Side-chain replacements in a minibinder against a Cellulosilyticum DUF1062 domain-containing protein

Target, the DUF1062 domain-containing protein: MQEIIRWKVIPINEPNVIRNCSKCGGKAHFENSKKFRVNANQSKLDVWLIYQCKKCKTTWNMTILSRVNPKEIPNNQYKRFIDNDKELARFYAFDADTHRRNGSILDYHEIEYTIEGKTLDIQALEEKVTILLECEEVFTIRMDKVLSRQLEISRAQVRSLAEKGILSSREEKKLWKSKLKSEMYIDILPQ

Starting minibinder: RRPTYAQAIRRLRAYFTSEEIEEIRRLVERLGREVFLEAYRAFEGFRQRSQLLAYLQRLARRQ

Predicted complex (target, then binder):
Amino acid sequence: MQEIIRWKVIPINEPNVIRNCSKCGGKAHFENSKKFRVNANQSKLDVWLIYQCKKCKTTWNMTILSRVNPKEIPNNQYKRFIDNDKELARFYAFDADTHRRNGSILDYHEIEYTIEGKTLDIQALEEKVTILLECEEVFTIRMDKVLSRQLEISRAQVRSLAEKGILSSREEKKLWKSKLKSEMYIDILPQ
Amino acid sequence: RRPTYAQAIRRLRAYFTSEEIEEIRRLVERLGREVFLEAYRAFEGFRQRSQLLAYLQRLARRQ
């Protein structure tokens, strides 16, 4: 019935990993070097993504693949590791399952992002609009911050409109304080 | 638990380049997201998921 407007939230940079740095003597932020270490000795494949302490540059190797049968990995995929494919390195830097297996603590505080999609003036709406908001690389951010930026209104206005039911989510009752998810439907009523 | 379209596309980046992902997106526009998500769930592991693009291309040609 009504057109669905698609918005895509795209982070510009990657989260850091917080871990103990032996050379700095305490907790430090490690950044994605965008380089893999690959070892194919003894008929097993091991792959790490190399992280570096932002302060002293000492490395930590995050495990990507451990003792994998090389026959399970297509040759073109193996080449992506060997060639330090930046898109693949970005994928693992955001990958929650990989970080969980490595016991990583992610820091999203410095994430910058863009939002792609048709602009919308909510003051000029004549009919209900549904936003499909998508995010492939999910990071921790409150929805009032995302919506206030995209709609060019204050975070207080986002909350007020949500409490009035003018902004609503099929997934979250308190939209303004909810966190960004991979897919969200947001309805906007005319005022 | 069924993955969203965005989650499935993201997970496929472990197996495909951005150029290949954009081709998958174009195929999904023709085939529908439900068809894609069913195929995605059926193609598990590195070997099988790496074959998903070719499978979707074959499906699209039959239309």
């Amino acid at each position: 019935m009504q057109e669905i407007i698609r918005w895509k939230v795209i982070p510009i940079n990657e989260p850091n990993v917080i871990r103990n740095c032996s050379k700095c003597g305490g907790k430090a932020h490690f950044e994605n070097s965008k380089k893999f270490r690959v070892n194919a000795n003894q008929s097993k494949l091991d792959v790490w993504l190399i992280y570096q302490c932002k302060k002293c540059k000492t490395t930590w190797n995050m495990t990507i693949l451990s003792r994998v049968n090389p026959k399970e990995i297509p040759n073109n995929q193996y080449k992506r590791f060997i060639d330090n494919d930046k898109e693949l390195a970005r994928f693992y830097a955001f990958d929650a399952d990989t970080h969980r297996r490595n016991g990583s603590i992610l820091d999203y505080h410095e994430i910058e992002y863009t939002i792609e999609g048709k602009t919308l003036d909510i003051q000029a709406l004549e009919e209900k609009v549904t936003i499909l908001l998508e995010c492939e690389e999910v990071f921790t951010i409150r929805m009032d911050k995302v919506l206030s930026r995209q709609l060019e209104i204050s975070r207080a206005q986002v909350r007020s409109l949500a409490e009035k039911g003018i902004l609503s989510s099929r997934e979250e009752k308190k939209l303004w304080k909810s966190k960004l998810k991979s897919e969200m439907y947001i309805d906007i009523l005319p005022q | 638990r069924r993955p969203t379209y965005a989650q499935a596309i993201r997970r496929l980046r472990a197996y495909f380049t951005s150029e290949e992902i954009e081709e998958i997106r174009r195929l999904v526009e023709r085939l529908g997201r439900e068809v894609f998500l069913e195929a995605y769930r059926a193609f598990e592991g590195f070997r099988q998921r790496s074959q998903l693009l070719a499978y979707l291309q074959r499906l699209a040609r039959r239309q």

All structures and outcomes described here were predicted by computation, and none was measured in an experiment.

1. F16Y was predicted to be neutral, and the starting design remained the template. Binder Phe16, in the loop after the first helix, had hydrogen-bonded to target Arg80 through its backbone. Tyr16 only grazed that arginine, and its added hydroxyl found no steady partner.

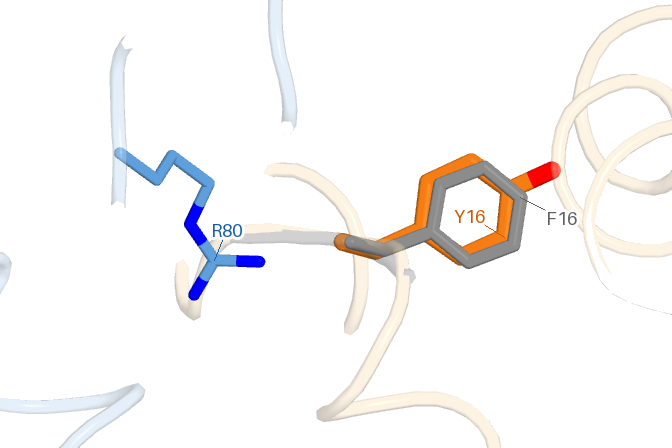
F16Y beside target Arg80, with the old side chain in gray, the new one in orange and target residues in blue. These views use one predicted model apiece and draw its polar contacts as dashes; the text follows the consensus of the predictions, so the two can differ.

2. R10K/E20D was expected to reduce affinity. Arg10, on the binder's first helix, had lain against target Phe91 and Glu136 and formed salt bridges with Asp95 and Glu137. Lys10 packed against Phe91, Phe94 and Glu136 but no longer engaged Asp95 or Glu137, perhaps because a small amine covers less surface than a flat guanidinium. Binder position 20 had little contact before or after, making Lys10 the likelier cause, though it was not tested alone.

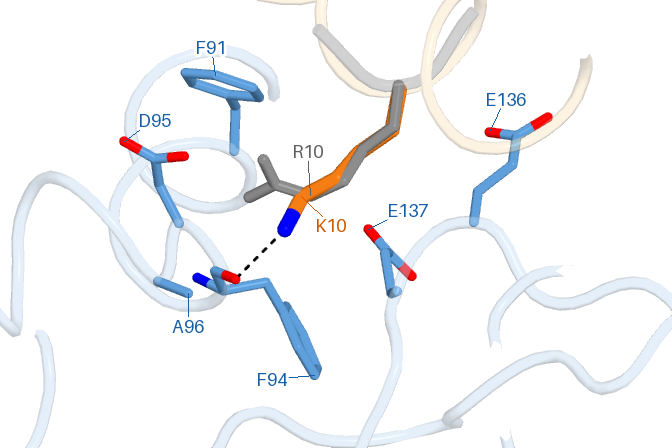
R10K among target Phe91, Phe94, Asp95, Glu136 and Glu137.

3. The calculation disfavored R13I/F16H. Both new residues kept their backbone hydrogen bonds to target Arg80, and Ile13, on the first helix, still rested on Phe91. Isoleucine could not, however, reproduce the salt bridge from Arg13 to target Glu136, and binder Arg10 also lost its hold on Glu137. Poorer pairing with this acidic loop was a plausible cause, with the share of His16 unknown.

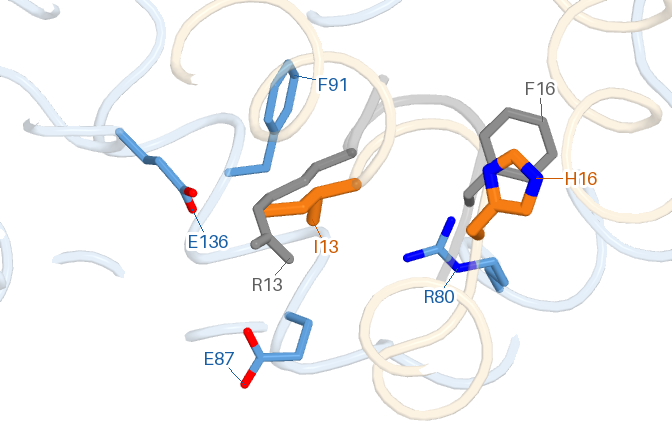
R13I and F16H with target Arg80, Glu87, Phe91 and Glu136.

4. T17P/V35A was predicted to strengthen binding and became the template. Pro17, in the binder's loop, made less contact with target Arg80 than Thr17 had, and position 35 on the third helix had no steady contact in either form. The gains lay elsewhere: binder Arg11 paired with target Asp95 and Asp97, and Arg10 added a hydrogen bond to the Phe94 backbone. A stiffer loop or altered helix packing may have reseated the first helix, but neither replacement could be credited separately.

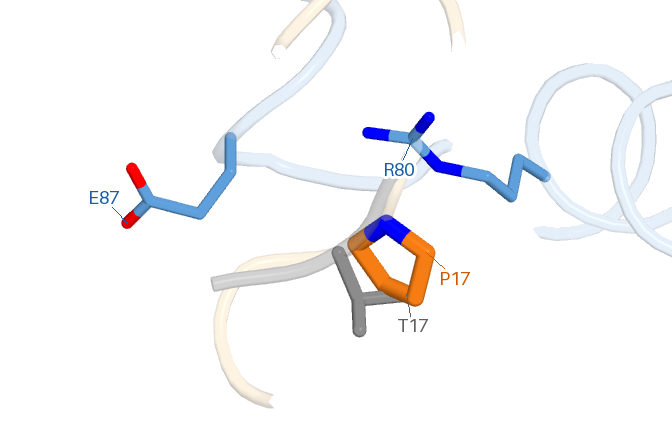
T17P near target Arg80 and Glu87.

5. I9V/R13N ranked far worse than the new template. Val9, a carbon shorter than isoleucine, no longer reached target Glu136. Asn13 touched Phe91 but gave up Arg13's salt bridges to Glu136 and Glu137, along with the backbone bond to Arg80. Binder Arg10 also lost its bonds to the target backbone, suggesting that shortening these side chains together had loosened the first helix.

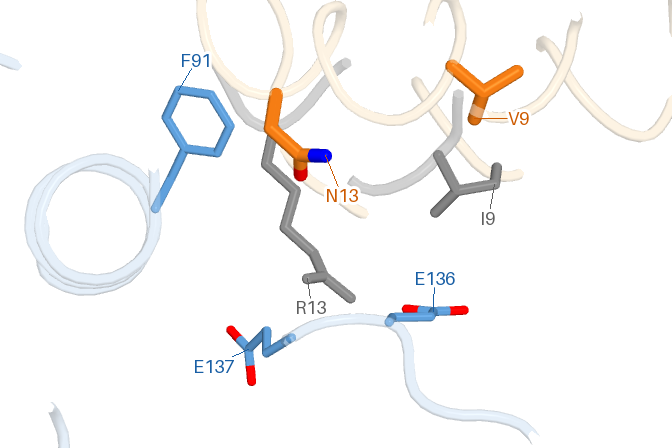
R13N and I9V facing target Phe91, Glu136 and Glu137.

6. For P17Q/E29R, the prediction was weaker binding. Gln17 gained a hydrogen bond to target Asp85, while position 29 on the second helix had no steady contact with either charge. Meanwhile, the salt bridges from binder Arg11 disappeared, as did the backbone bond from Phe16 to target Arg80. The new hydrogen bond apparently did not make up for these losses, which could have come from either replacement.

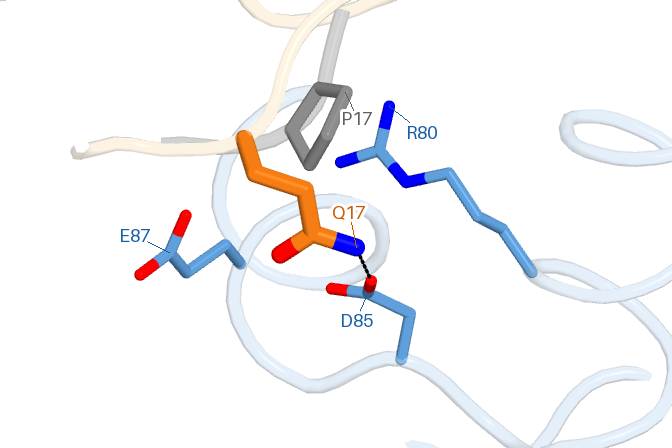
P17Q with target Arg80, Asp85 and Glu87.

7. F16Q/E29I was strongly disfavored by the calculation. The variant could not be placed on the target with confidence, so its contacts offered no explanation. Phe16 had bonded to target Arg80 through its backbone, and Glu29 had lacked a steady partner. The ring at position 16 may have supported the binder's own fold, although an effect of Ile29 could not be excluded.

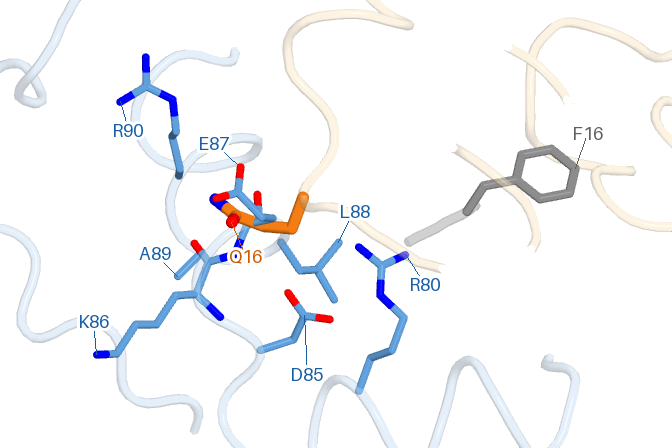
F16Q, laid onto the earlier design's pose, near target Arg80 and the stretch from Asp85 to Arg90.

8. F16Y, now in the Pro17/Ala35 background, again ranked about level with the template and was not kept. As before, the backbone bond to target Arg80 gave way to a glancing contact. Tolerance of tyrosine in both backgrounds fitted the idea that an aromatic ring mattered more here than that bond.

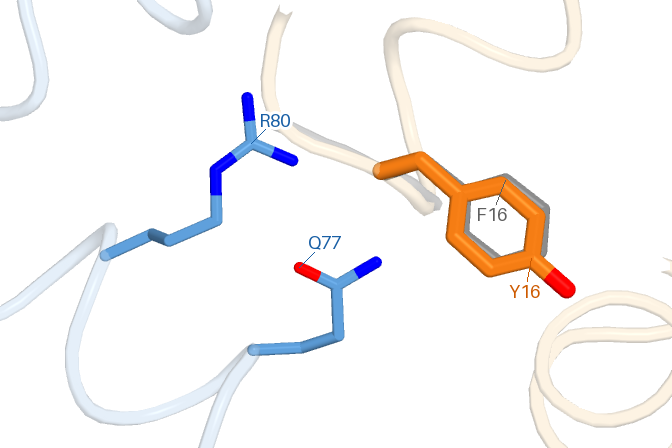
F16Y near target Gln77 and Arg80.

9. Y5E/Y15A was predicted to weaken binding greatly. Both tyrosines, on the first helix, had only brushed the target. Glu5 formed a salt bridge with target Arg6 but also brought its charge close to Glu134, while Ala15 stayed marginal. Binder Ala6 lost its packing on target Ser182 and Arg11 its pairing with Asp95, although Arg33 found Glu183 and Tyr185. Charge repulsion, or the loss of rings bracing the binder, could have shifted the pose.

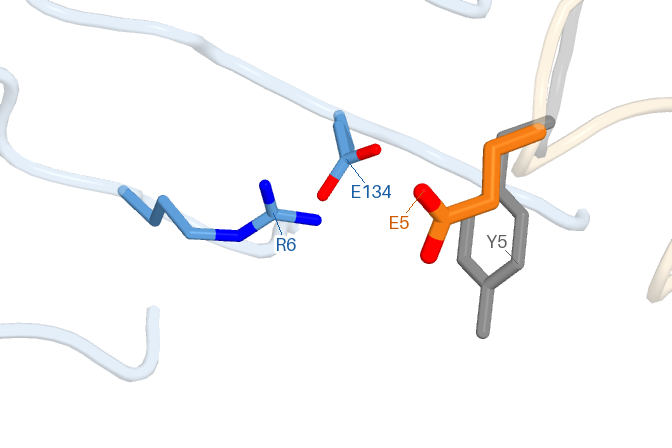
Y5E with target Arg6 and Glu134.

10. A14G was expected to leave affinity essentially unchanged, and the template stood. Gly14, on the first helix, preserved the backbone hydrogen bond to target Gln77 but lacked the methyl group that had touched Phe91. That small hydrophobic contact seemed dispensable.

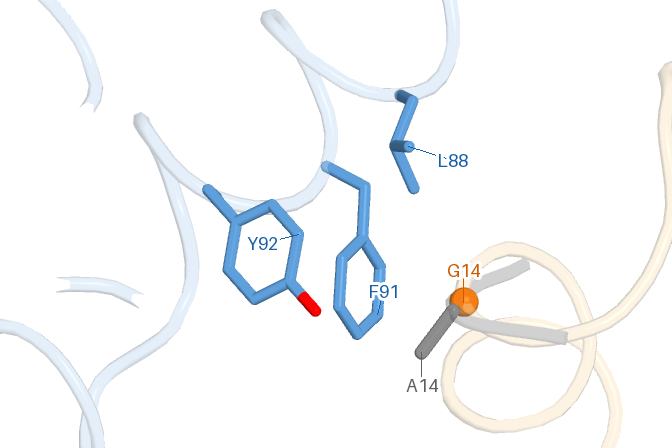
A14G opposite target Leu88, Phe91 and Tyr92.

11. The calculation neither favored nor disfavored S18R, which was not carried forward. Ser18, on the second helix, had made only slight contact with target Glu87 in this template, whereas Arg18 packed against it and formed a salt bridge. Binder Arg13 also came close to target Arg90. That repulsion, or the cost of ordering and desolvating a long charged side chain, may have offset the new pair.

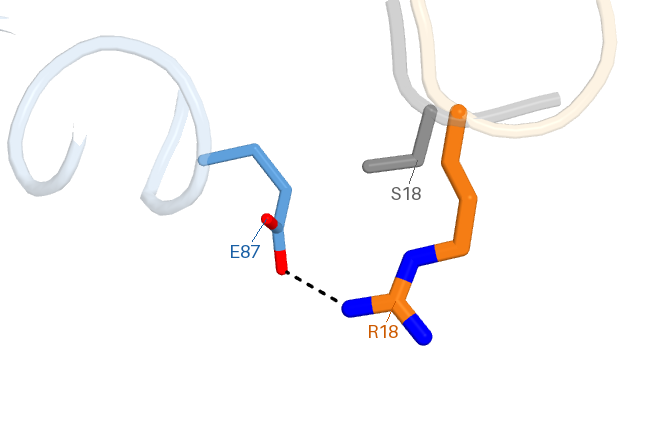
S18R beside target Glu87.

12. R25Q ranked much the same as the template, which was retained. From the second helix, Arg25 had paired with target Glu136 while sitting near the like-charged Lys8. Gln25 scarcely reached Glu136, removing attraction and repulsion together, and the two may have roughly cancelled.

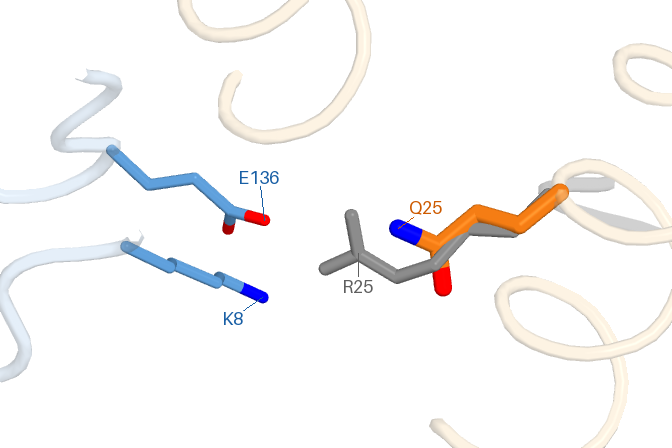
R25Q with target Lys8 and Glu136.

13. R33Y was predicted to be neutral and was left aside. Arg33, on the third helix, had formed a salt bridge with target Glu134 close to the positive Arg6, both on strands. Tyr33 made no steady contact. As at position 25, an arginine facing mixed charges appeared to contribute little overall.

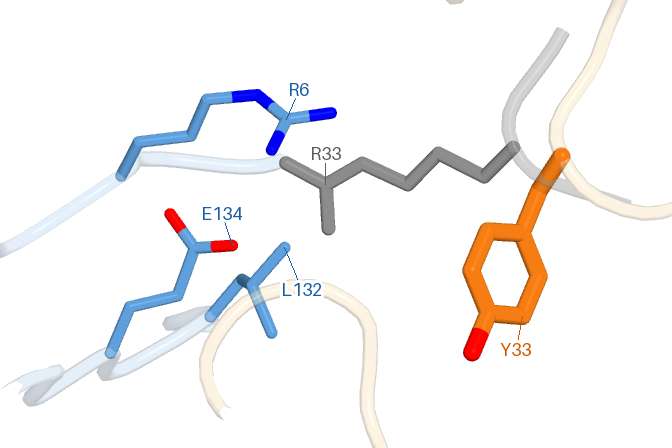
R33Y near target Arg6, Leu132 and Glu134.

14. R13Q was predicted to be deleterious. Gln13 packed on target Phe91 and hydrogen-bonded to Glu136, but the salt bridges to Glu136 and Glu137 were gone, as was the backbone bond to Arg80. Binder Arg10 also drew away from Asp95. This single replacement isolated position 13 and, in agreement with the isoleucine and asparagine variants, suggested that the acidic loop preferred a long, positively charged side chain there.

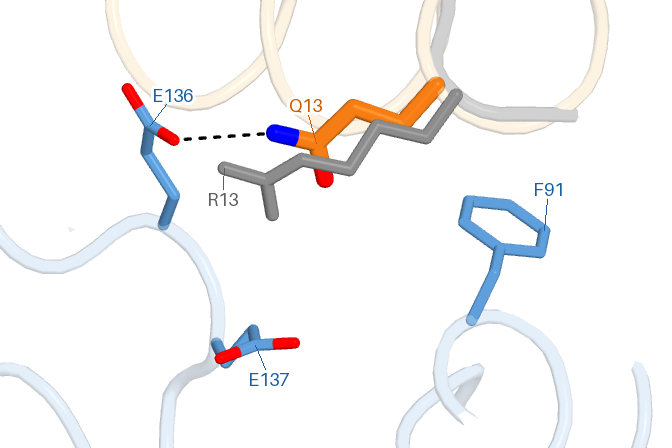
R13Q with target Phe91, Glu136 and Glu137.

15. R10K/R25Y ranked worse than the template. Tyr25 hydrogen-bonded to both target Lys8 and Glu136, a chemically reasonable fit to their opposite charges. Lys10 once more packed against Phe91, Phe94 and Glu136 while losing Asp95 and Glu137. The recurrence with a different accompanying replacement pointed toward lysine as the liability, without proving it.

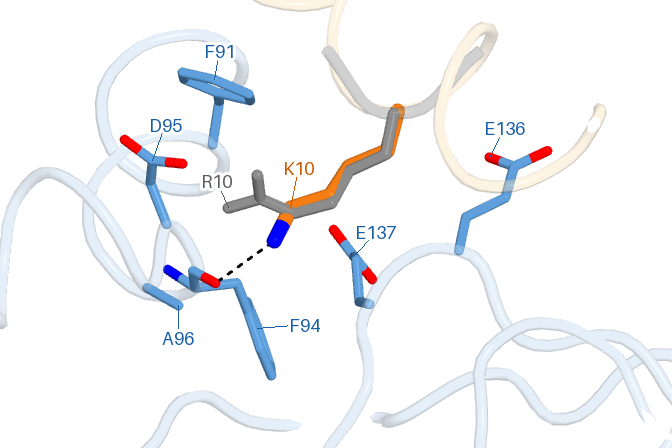
R10K against target Phe91, Phe94, Asp95, Glu136 and Glu137.

16. R10F was expected to enhance affinity, and this variant became the template. Phe10 gave up arginine's salt bridges and its hydrogen bonds to the target backbone, yet packed against Phe91, Phe94, Asp95, Glu136 and Glu137. Binder Arg11 lost its salt bridges too, and Arg13 paired with Glu137 but no longer with Glu136. The site therefore seemed to reward broad, flat packing more than charge. A ring could meet both target phenylalanines and still cover the acidic residues that lysine had missed.

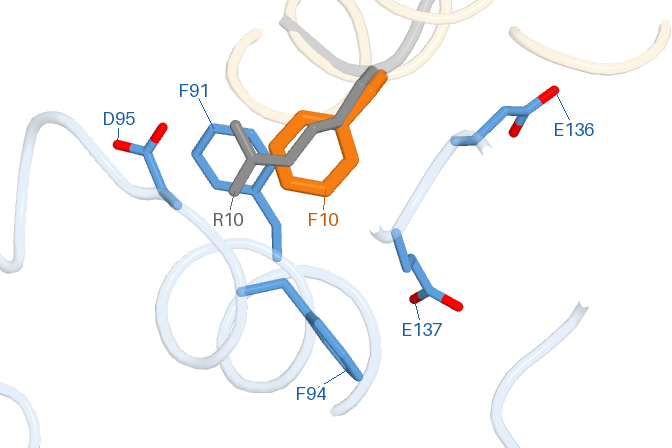
R10F among target Phe91, Phe94, Asp95, Glu136 and Glu137.

17. P17N made no appreciable difference to predicted binding, so proline stayed. Both residues only skimmed target Arg80 and Glu87. Binder Arg13 regained its salt bridge to Glu136 and moved away from Arg90, without a net benefit. Proline's rigidity was evidently not required in this background.

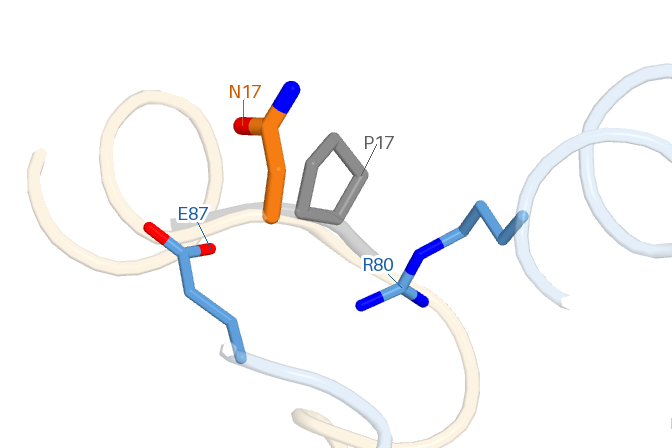
P17N near target Arg80 and Glu87.

18. With Q7T/S18I, the ranking stayed about the same and the template was kept. Thr7, on the first helix, hydrogen-bonded to target Ser182 where Gln7 had packed against it. Ile18 made the opposite exchange, packing on Glu87 where Ser18 had hydrogen-bonded in this template. Both sites appeared tolerant, although opposing effects could have cancelled.

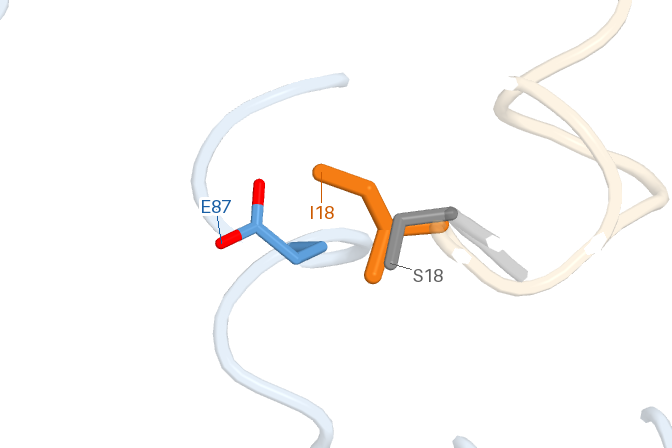
S18I beside target Glu87.

The best design was the variant from trial 16, carrying R10F/T17P/V35A. It ranked far better than the starting design, and its interface was predicted with confidence.

Final minibinder: RRPTYAQAIFRLRAYFPSEEIEEIRRLVERLGREAFLEAYRAFEGFRQRSQLLAYLQRLARRQ

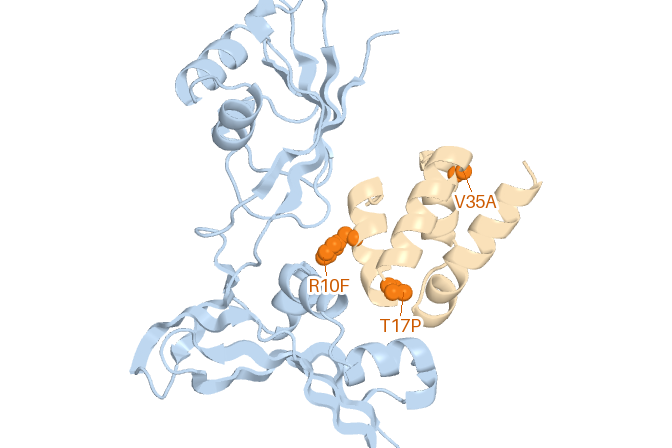
The final complex, with the target in pale blue, the binder in pale orange and the side chains that differ from the start as orange spheres.

Overall, the predictions favored a binder whose first helix covered target Phe91 and Phe94 and the adjacent acidic residues Asp95, Glu136 and Glu137. Position 10 did best with an aromatic ring, and position 13 with arginine reaching the acidic loop. Ile9 rested on Glu136, while binder residues 4, 6 and 7 lay against target Ser182 and Phe46 against Ile73, Pro74 and Gln77, though the value of these contacts was not isolated. Pro17 and Ala35 were favored as a pair, with asparagine later tolerated at 17, and position 16 accepted phenylalanine or tyrosine.

The calculations argued against uncharged replacements at 13 and, less directly, against lysine at 10, glutamine at 16 and the combined replacement of Tyr5 and Tyr15. Positions 14, 18, 25 and 33 tolerated the single replacements tried. Peripheral salt bridges, especially those near a like charge on the target, offered little predicted benefit compared with close packing around Phe91.